# Design review: a minibinder for lumazine synthase

The starting design was a 76-residue minibinder that laid its third strand along a strand of 6,7-dimethyl-8-ribityllumazine synthase from Caulobacterales. All structures and outcomes here were computed from models of the interface, and none was measured.

Target sequence: MVEDKIRLLIVEARRYSGLSDALLQGAAQAIDAQGAEYDVITVSEAMQIPAAIALAEEAGHRPVGVRYDGFVALGVIIRGETYHSEVMANETARGLNDLSFGKRLAIGYGVVNVDEEDQAWTRARASEGDRGGKAAQQCLEIVGLKRQLLGLGR

Starting design: SKETEDFMKWRLLQVMGVDPDDILTVSYYIDGNHARIRYRLKSDPDKEYFLAMSIPLFDRLLKEFLKRKKKERKNQ

A model of the two together, with the target as the first chain:
């Protein structure tokens, strides 16, 4: 039994519930395949994801808090349906990068930014683009790299 | 059940920092391969919040929680 299982936090924006289900399915499959564990929290919009991750990281310092090894951001932004889609996509990516560099957090990026819903499905379905699964895999790779480079056994 | 509600309140404190006494309602449902905890707060009764995890994790953590509670009762 591995006592130091990797624990991830998935932060999902569920504006499009069916697409969010597809992204989550892919992410969950990838995490389960590596024997890792995860919790899922939900926010309203993709731009809230970086703040939610920052708060969850800070909350892990509480005596009873959960300390996550990494984070997976899941969301869908559709140009014709998401108000200010370019701003939301750019600021979400910027926020996630700031956390990755500034706080050295392992973050997988699974925010799909497309022009039309059909494009979103192609990227979200685990049987097709599997953007959620790829984001989880990216997160797990960075967690592994951190453990190697920093000598942190869990 | 009451034990399952106590478990969910404990888990919400751990992950979300929610004060158990601020919880107005709490329940869970199965959504695919996930257990989704649905809750409302006395401080914000009009908004619904969610915390989810895989069904195997939910079951394992619940089992561990119940073992700890049983041990605490024996030690009283």
């Amino acid at each position: 039994m591995v006592e130091d299982k990797i624990r991830l936090l998935i932060v999902e924006a569920r504006r499009y519930s069916g697409l969010s289900d597809a992204l989550l399915q892919g992410a969950a499959q990838a995490i389960d395949a590596q024997g890792a564990e995860y919790d899922v929290i939900t926010v309203s919009e993709a731009m809230q994801i970086p703040a939610a991750i920052a708060l969850a990281e800070e909350a892990g310092h509480r005596p009873v808090g959960v300390r996550y090894d990494g984070f997976v951001a899941l969301g869908v932004i559709i140009r014709g349906e998401t108000y200010h889609s370019e701003v939301m996509a750019n600021e979400t990516a910027r926020g996630l990068n700031d956390l990755s560099f500034g706080k050295r957090l392992a973050i997988g990026y699974g925010v799909v930014n497309v022009d039309e819903e059909d494009q979103a499905w192609t990227r979200a379905r685990a049987s097709e683009g599997d953007r959620g699964g790829k984001a989880a895999q990216q997160c797990l790779e960075i967690v592994g790299l951190k453990r190697q480079l920093l000598g942190l056994g869990r | 059940s009451k034990e399952t509600e106590d478990f969910m309140k404990w888990r919400l404190l751990q992950v979300m920092g929610v004060d158990p006494d601020d919880i107005l309602t709490v329940s869970y449902y199965i959504d695919g391969n996930h257990a989704r905890i649905r809750y409302r707060l006395k401080s914000d009764p009009d908004k619904e919040y969610f915390l989810a995890m895989s069904i195997p994790l939910f079951d394992r953590l619940l089992k561990e929680f119940l073992k700890r509670k049983k041990k605490e009762r024996k030690n009283q």

Binder Ala52 paired its backbone with target Val40, while binder His34 and Ser54 met target Tyr38. On the binder's first helix, Arg11 formed a salt bridge with target Asp39, and Leu13 and Gln14 lay against the target loop spanning Arg62 to Val66. On its second helix, Leu57 and Arg60 engaged target Glu37. Each trial applied one or more swaps to the incumbent, the best design so far.

## The paired strands and neighboring helices

Trial 1, p.Arg11Tyr/p.Lys47Leu/p.Phe50Gln/p.Ala52Val, ranked lower than the starting design. The binder shifted, its Gln50 hydrogen-bonding to target Glu12 and Thr42 and its Leu47 reaching target Arg14, Arg15 and Ser44. However, the salt bridge to target Asp39 and the hydrogen bonds to target Arg62 disappeared. These losses along the first helix may have outweighed the gains.

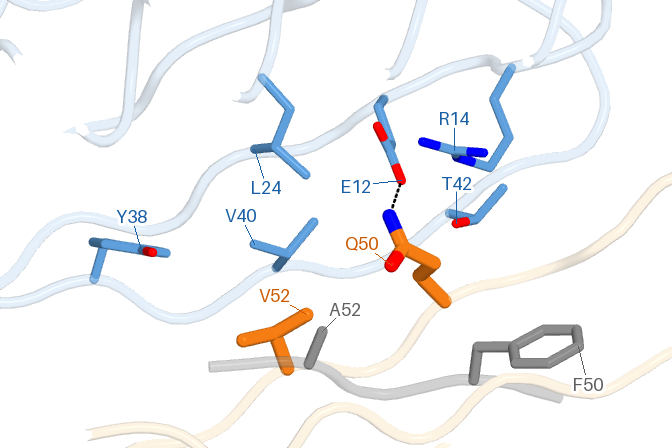
Swaps p.Phe50Gln/p.Ala52Val near target Glu12, Arg14, Val40 and Thr42, with old side chains gray, new ones orange and target residues blue. Throughout, dashed lines are the polar contacts of just the one model drawn; the description keeps to bonds found in a majority of the models.

In trial 2, p.Leu13Glu/p.Val15Glu/p.Leu51Val/p.Leu57Tyr was predicted to be highly damaging. The binder could not be placed reliably, so its new contacts were unknown. Its Leu13 had rested against target Val64, and its Val15 had sat near target Asp39 and Ile41. Carboxylates may have suited these greasy or acidic neighbors poorly.

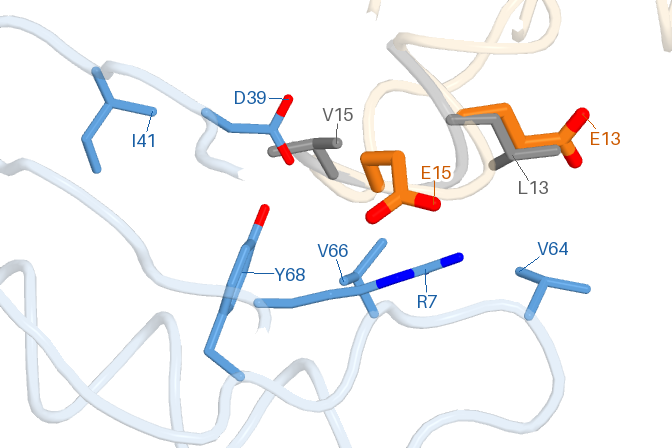
Swaps p.Leu13Glu/p.Val15Glu overlaid on the incumbent's pose, near target Asp39, Ile41, Val64 and Val66.

Trial 3 made one swap, p.Leu51Trp, and ranked far lower. Binder Leu51 had only grazed target Asp39, Val40 and Ile41, yet tryptophan left the binding mode uncertain. Light contact need not mean spare room, and the indole may have crowded the paired strands or the binder's own fold.

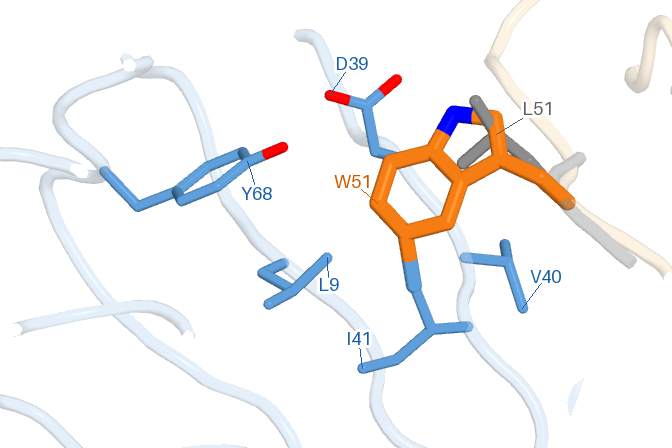
Swap p.Leu51Trp beside target Asp39, Val40 and Ile41.

With p.Gln14Val/p.Asp31Glu/p.Lys47Glu/p.Met53Gln in trial 4, the modelled interface deteriorated sharply. Binder Val14 touched target Val64 and Val66, exchanging the hydrogen bond to target Arg62 for a backbone pairing with Val66. Binder Glu31 remained close to the like charge of target Asp21. These modest changes did not explain so large a drop.

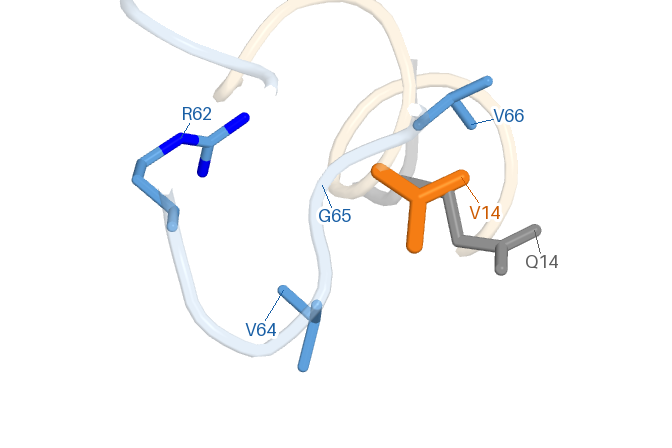
Swap p.Gln14Val beside target Arg62, Val64, Gly65 and Val66.

Trial 5, p.Ala52Asn, was computed to be favorable and became the incumbent. Asparagine kept alanine's backbone pairing and contact with target Val40. Nearby, binder Ser54 gained hydrogen bonds to the backbone of target Tyr38, and binder Met53 settled against target Asp39. Binder Asp31 also drew away from target Asp21. Longer strand pairing and less repulsion may have repaid the loss of two links, from binder Arg36 to target Glu12 and from binder Leu13 to target Arg62.

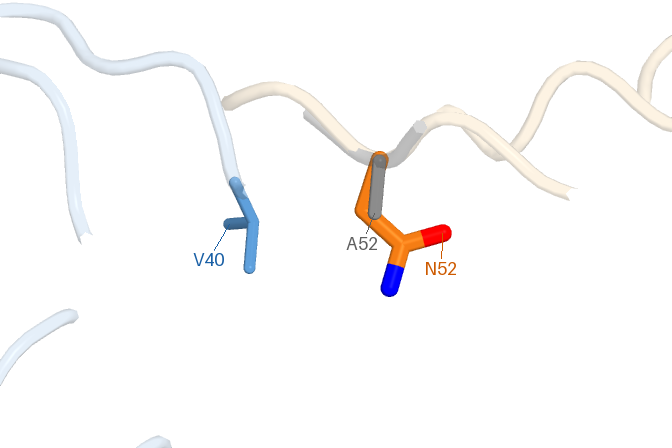
Swap p.Ala52Asn opposite target Val40.

## The helices around target Glu37 and Asp39

The predicted effect of p.Leu57Lys in trial 6 was negative. Binder Leu57 had covered target Arg7, Glu37 and Tyr38, whereas lysine formed salt bridges with target Glu37 and Asp39. Binder Met53 lost its contact with that aspartate, and binder Gln14 with target Val66. In this setting, complementary charge apparently did not make up for lost packing.

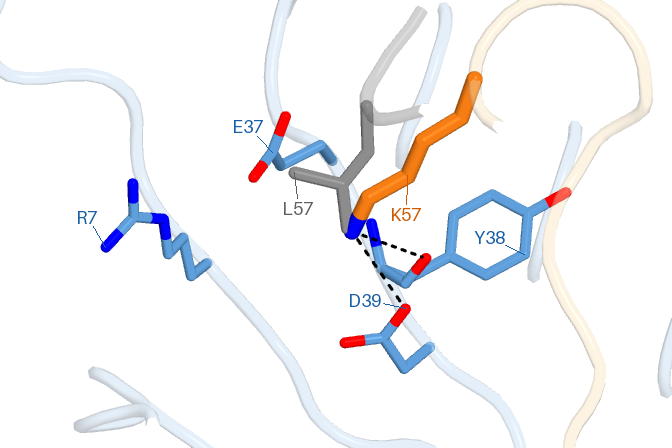
Swap p.Leu57Lys among target Arg7, Glu37, Tyr38 and Asp39.

Trial 7 combined p.Leu13Lys/p.Gln14Glu/p.Asn52Ala/p.Arg60Lys and ranked far below the incumbent. No dependable arrangement emerged. Binder Leu13 had offered a nonpolar surface to target Val64, and binder Arg60 had bridged target Glu3 and Glu37. Lysine may have filled either role poorly, but the four effects could not be separated.

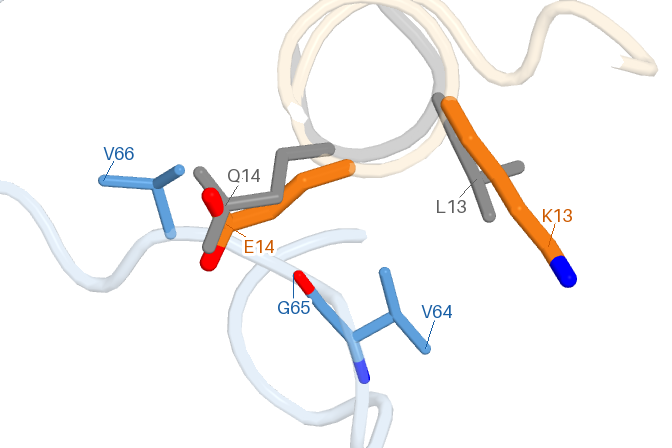
Swaps p.Leu13Lys/p.Gln14Glu superimposed on the incumbent's pose, beside target Val64, Gly65 and Val66.

In trial 8, p.Leu13Arg/p.Gln14Tyr/p.His34Met/p.Leu57Glu was computed to be strongly unfavorable, and the binder's position was unresolved. Binder His34 had nestled against target Leu24 and Tyr38, making a hydrogen bond to the tyrosine that methionine would be unlikely to reproduce. Binder Glu57 would also have faced the like charge of target Glu37. Either change could have contributed.

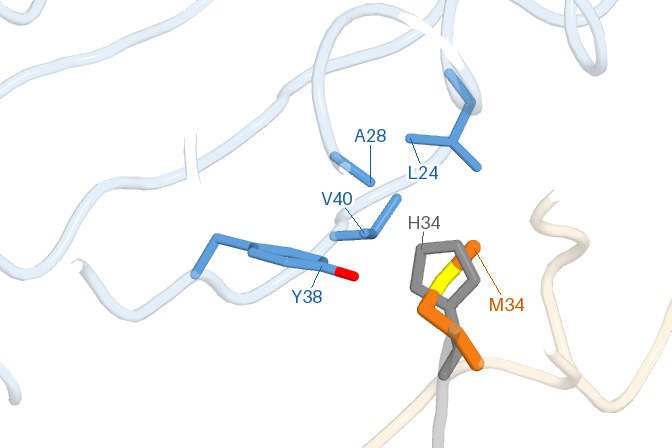
Swap p.His34Met near target Leu24, Ala28, Tyr38 and Val40.

Trial 9, p.Leu57Val, had a large negative predicted effect. Leucine had reached target Arg7, Glu37 and Tyr38, but the valine variant had no trustworthy placement. Valine is shorter, branches next to the backbone and is less comfortable in a helix, so hydrophobicity alone seemed insufficient here.

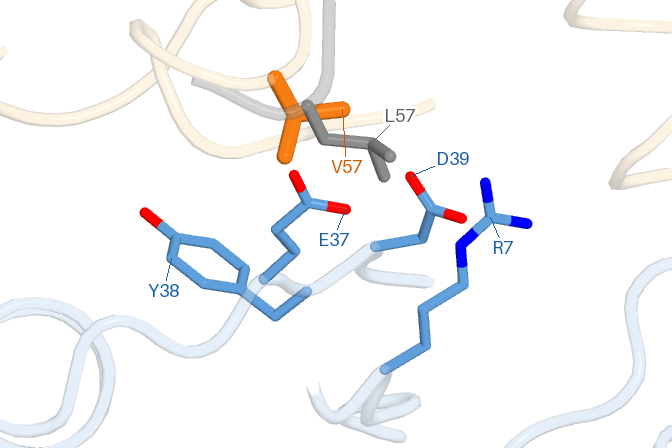
Swap p.Leu57Val facing target Arg7, Glu37 and Tyr38.

The swaps p.Arg11Gln/p.Asn33Met/p.Leu57Phe/p.Glu64Tyr in trial 10 ranked much lower. The model was too uncertain to assign new contacts. Glutamine removed the charge with which binder Arg11 had paired with target Asp39, and phenylalanine put a rigid ring where binder Leu57 had fitted. Both were plausible costs, though neither was isolated.

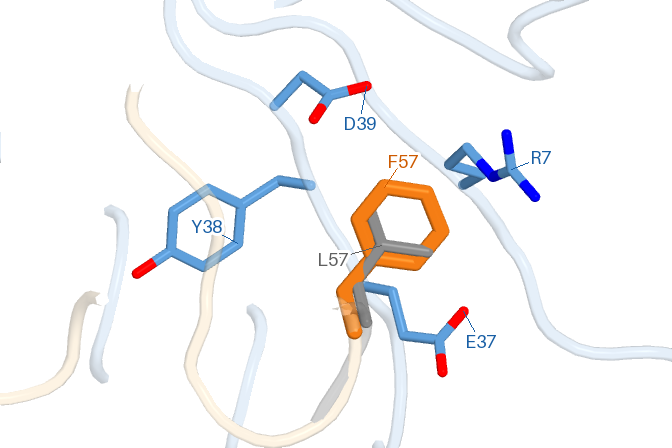
Swap p.Leu57Phe mapped onto the incumbent's pose, near target Arg7, Glu37 and Tyr38.

Trial 11 introduced p.Leu57Asp, which was predicted to be severely damaging. The binder found no well-defined position. In the incumbent's arrangement, aspartate would have replaced leucine's nonpolar surface with a negative charge near target Glu37 and Asp39, making repulsion and lost packing likely explanations.

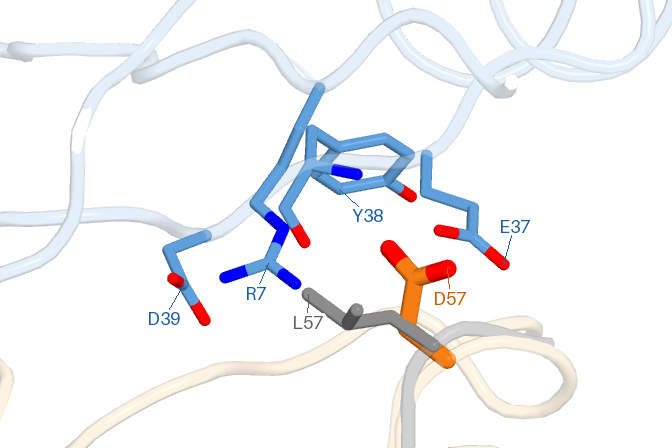
Swap p.Leu57Asp overlaid on the incumbent's pose, beside target Arg7, Glu37 and Asp39.

For trial 12, p.Arg11Phe/p.Asn52Val/p.Arg60Ala/p.Leu61Glu, the computed result was very unfavorable. Although the new geometry was unreliable, neither phenylalanine nor alanine could have preserved the salt bridges from binder Arg11 and Arg60 to target Asp39 and Glu37. Their removal may have driven the decline, leaving the effect of binder Val52 unknown.

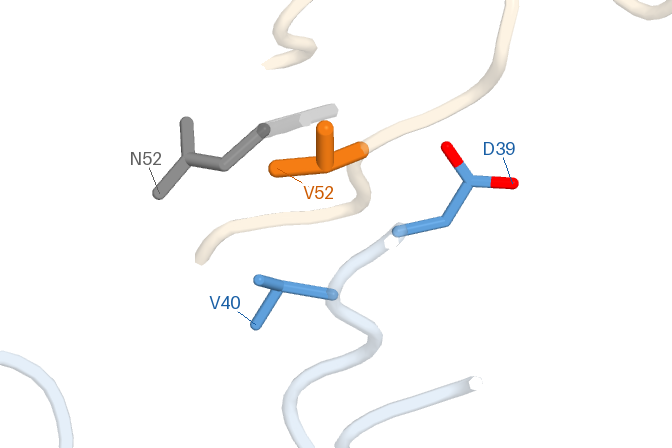
Swap p.Asn52Val next to target Asp39 and Val40.

## The binder loop beside the target helix

In trial 13, the modelled interface improved with p.Asn33Ile, which joined binder Asn52 in the incumbent. Binder Asn33, in the loop before the second strand, had only brushed target Ala28, Gln29, Asp32 and Tyr38. Isoleucine made steady contact with Ala28 on the target helix. A nonpolar side chain probably matched that alanine's methyl group better than an amide had.

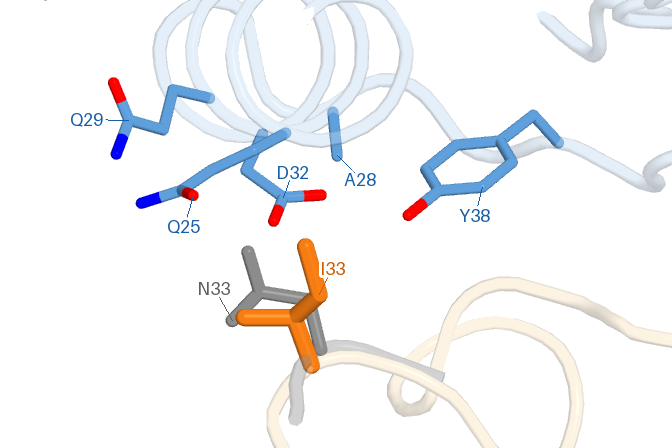
Swap p.Asn33Ile near target Ala28, Gln29, Asp32 and Tyr38.

## The acidic face of the target strand

Trial 14 applied p.Leu57Lys to this incumbent, and the modelled interface deteriorated greatly. Lysine again bridged target Glu37 and Asp39, and it also hydrogen-bonded to the backbone of target Tyr38. Yet leucine's contact with target Arg7 was gone, binder Val15 left target Asp39, and binder Ile33 left target Ala28. Losing the newly gained loop contact may explain why the penalty exceeded that in trial 6.

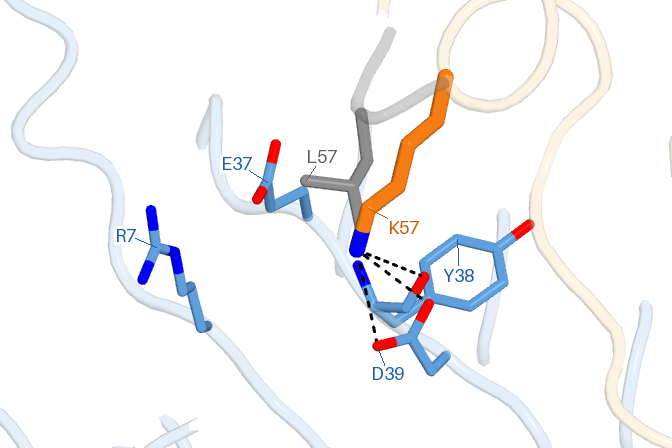
Swap p.Leu57Lys beside target Arg7, Glu37, Tyr38 and Asp39.

Trial 15, p.Arg11Lys/p.Leu51Ala/p.Asn52Tyr/p.Leu57Met, ranked far lower and yielded no credible docking. Binder Asn52 had paired with target Val40, with binder Leu51 just skimming the same residue. Shrinking one side chain while enlarging its neighbor may have disturbed the strand, although the two helix swaps could also have been responsible.

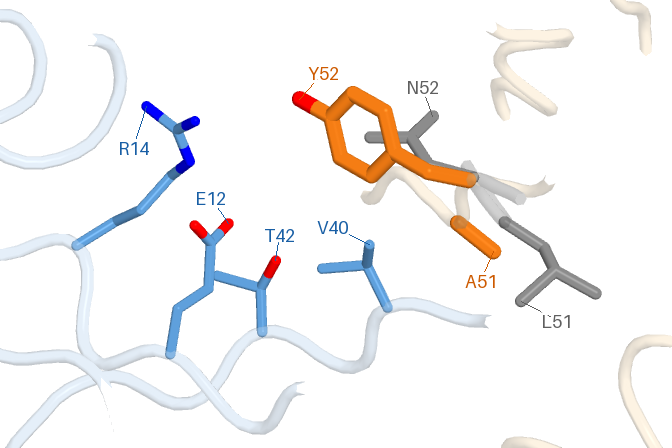
Swaps p.Leu51Ala/p.Asn52Tyr near target Glu12, Arg14, Val40 and Thr42.

The predicted effect of p.Arg11Lys/p.Leu51Ala/p.Ser54Asn/p.Arg60Met in trial 16 was strongly negative. How this variant sat remained unclear. Methionine could not retain the salt bridge from binder Arg60 to target Glu37, and asparagine may have fitted poorly where the small binder Ser54 had met target Tyr38. The two swaps shared with trial 15 also remained suspects.

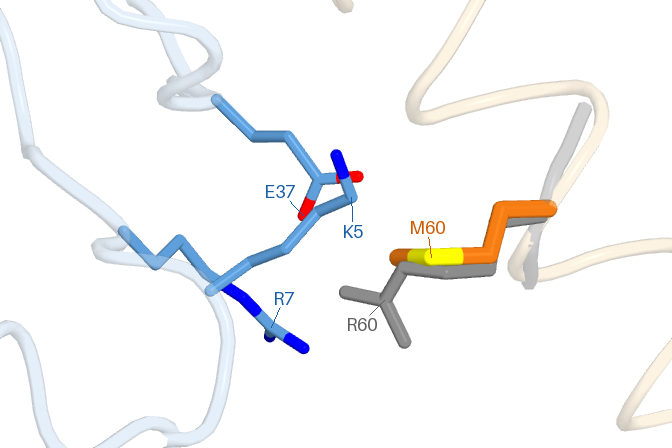
Swap p.Arg60Met superimposed on the incumbent's pose, near target Lys5, Arg7 and Glu37.

## The target loop and adjoining strand

In trial 17, p.Gln14Glu was predicted to be tolerated, ranking about level with the incumbent, and was not carried forward. Glutamate kept glutamine's contacts with target Gly65 and Val66 and added target Val64, while binder Val15 lost touch with target Asp39. The two side chains have similar shapes, which perhaps mattered more than charge against these uncharged loop residues.

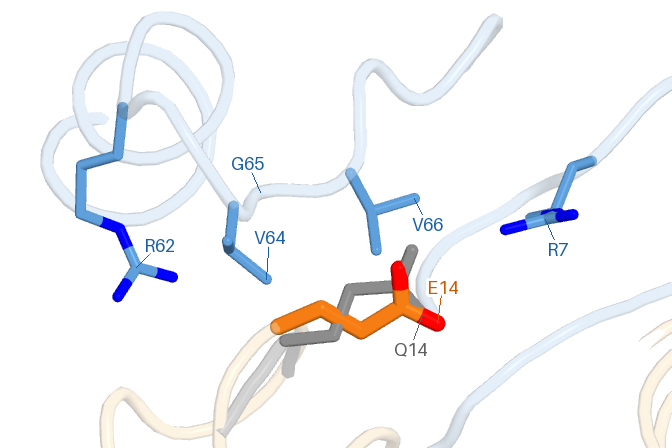
Swap p.Gln14Glu alongside target Arg62, Val64, Gly65 and Val66.

Trial 18, p.Arg11Lys/p.Gln14Glu/p.Val15Gln/p.Met53Leu, was computed to be highly unfavorable, with no reliable model of the complex. Since binder Glu14 had been tolerated alone, suspicion fell on the other swaps or the combination. Binder Arg11, Val15 and Met53 had all contacted target Asp39, so replacing them together may have disrupted the fit around it.

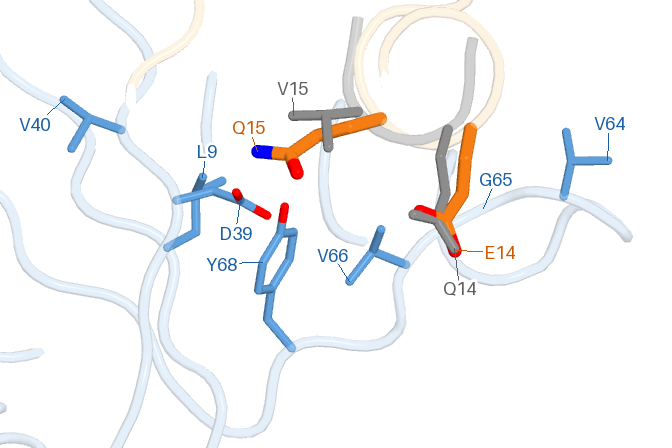
Swaps p.Gln14Glu/p.Val15Gln mapped onto the incumbent's pose, near target Asp39, Val64, Val66 and Tyr68.

Trial 19, p.Gln14Glu/p.Tyr49Gln/p.Asn52Ala/p.Leu57Lys, was predicted to be advantageous and became the incumbent. Binder Glu14 lay against target Val64 and Val66 and made a backbone hydrogen bond to target Arg62. Binder Ala52 kept the pairing with target Val40, while binder Gln49, like the tyrosine before it, had no persistent target contact. Binder Lys57 made the same interactions as in trial 14, and the contact between binder Ile33 and target Ala28 was again lost.

This time, however, binder Arg36 recovered its salt bridge with target Glu12. That bridge had vanished when binder Asn52 arrived, so restoring alanine may have allowed a geometry that accommodated Lys57. No single swap could be given the credit.

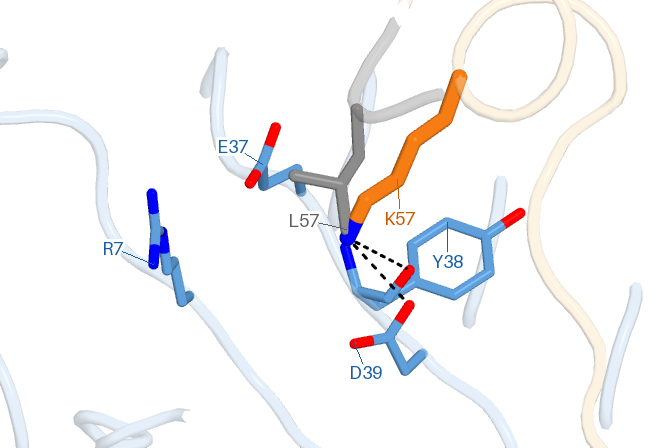
Swap p.Leu57Lys facing target Arg7, Glu37, Tyr38 and Asp39.

## The whole interface

The trial 19 design was the best overall, ranking far higher than the start, with a confidently predicted interface. It carried p.Gln14Glu/p.Asn33Ile/p.Tyr49Gln/p.Leu57Lys, and binder position 52 had returned to alanine.

Final design: SKETEDFMKWRLLEVMGVDPDDILTVSYYIDGIHARIRYRLKSDPDKEQFLAMSIPKFDRLLKEFLKRKKKERKNQ

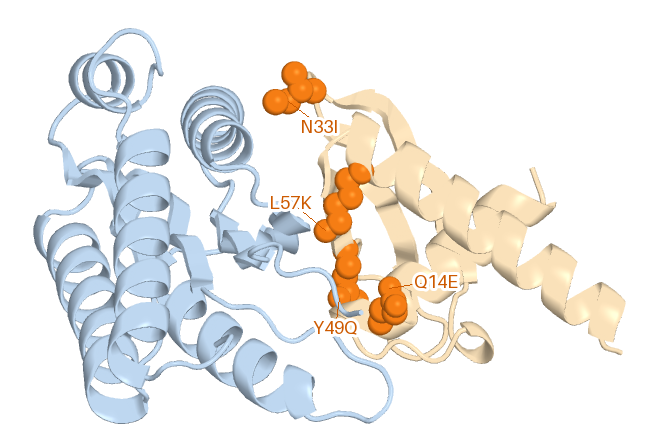
The final complex, with the target pale blue, the binder pale orange and side chains that differ from the start shown as orange spheres.

The predictions favored a binder strand paired with target Val40, using a compact alanine or asparagine at binder position 52. Around it they favored positive side chains facing the target's acids: binder Arg11 at target Asp39, binder Arg60 at target Glu37 and, in the best design, binder Arg36 at target Glu12. Every variant replacing Arg11 or Arg60 ranked lower, even with lysine, though always alongside other swaps.

The favored models also kept nonpolar contacts, with binder Trp10 and Leu13 against target Val64 and binder Met16 against target Ile41. Binder His34 supplied both a ring and a hydrogen bond to target Tyr38. Binder position 14 accepted glutamine or glutamate, and isoleucine was preferred to asparagine at position 33, although its contact with target Ala28 did not persist.

Binder position 57 depended on context: leucine outranked every single swap tried there, and lysine was favored only in combination. The predictions argued against valine or aspartate at that position and tryptophan at binder position 51, and more tentatively against charge at binder position 13 or polar side chains at 15. They also disfavored adding salt bridges at the expense of packing unless other contacts were recovered with them.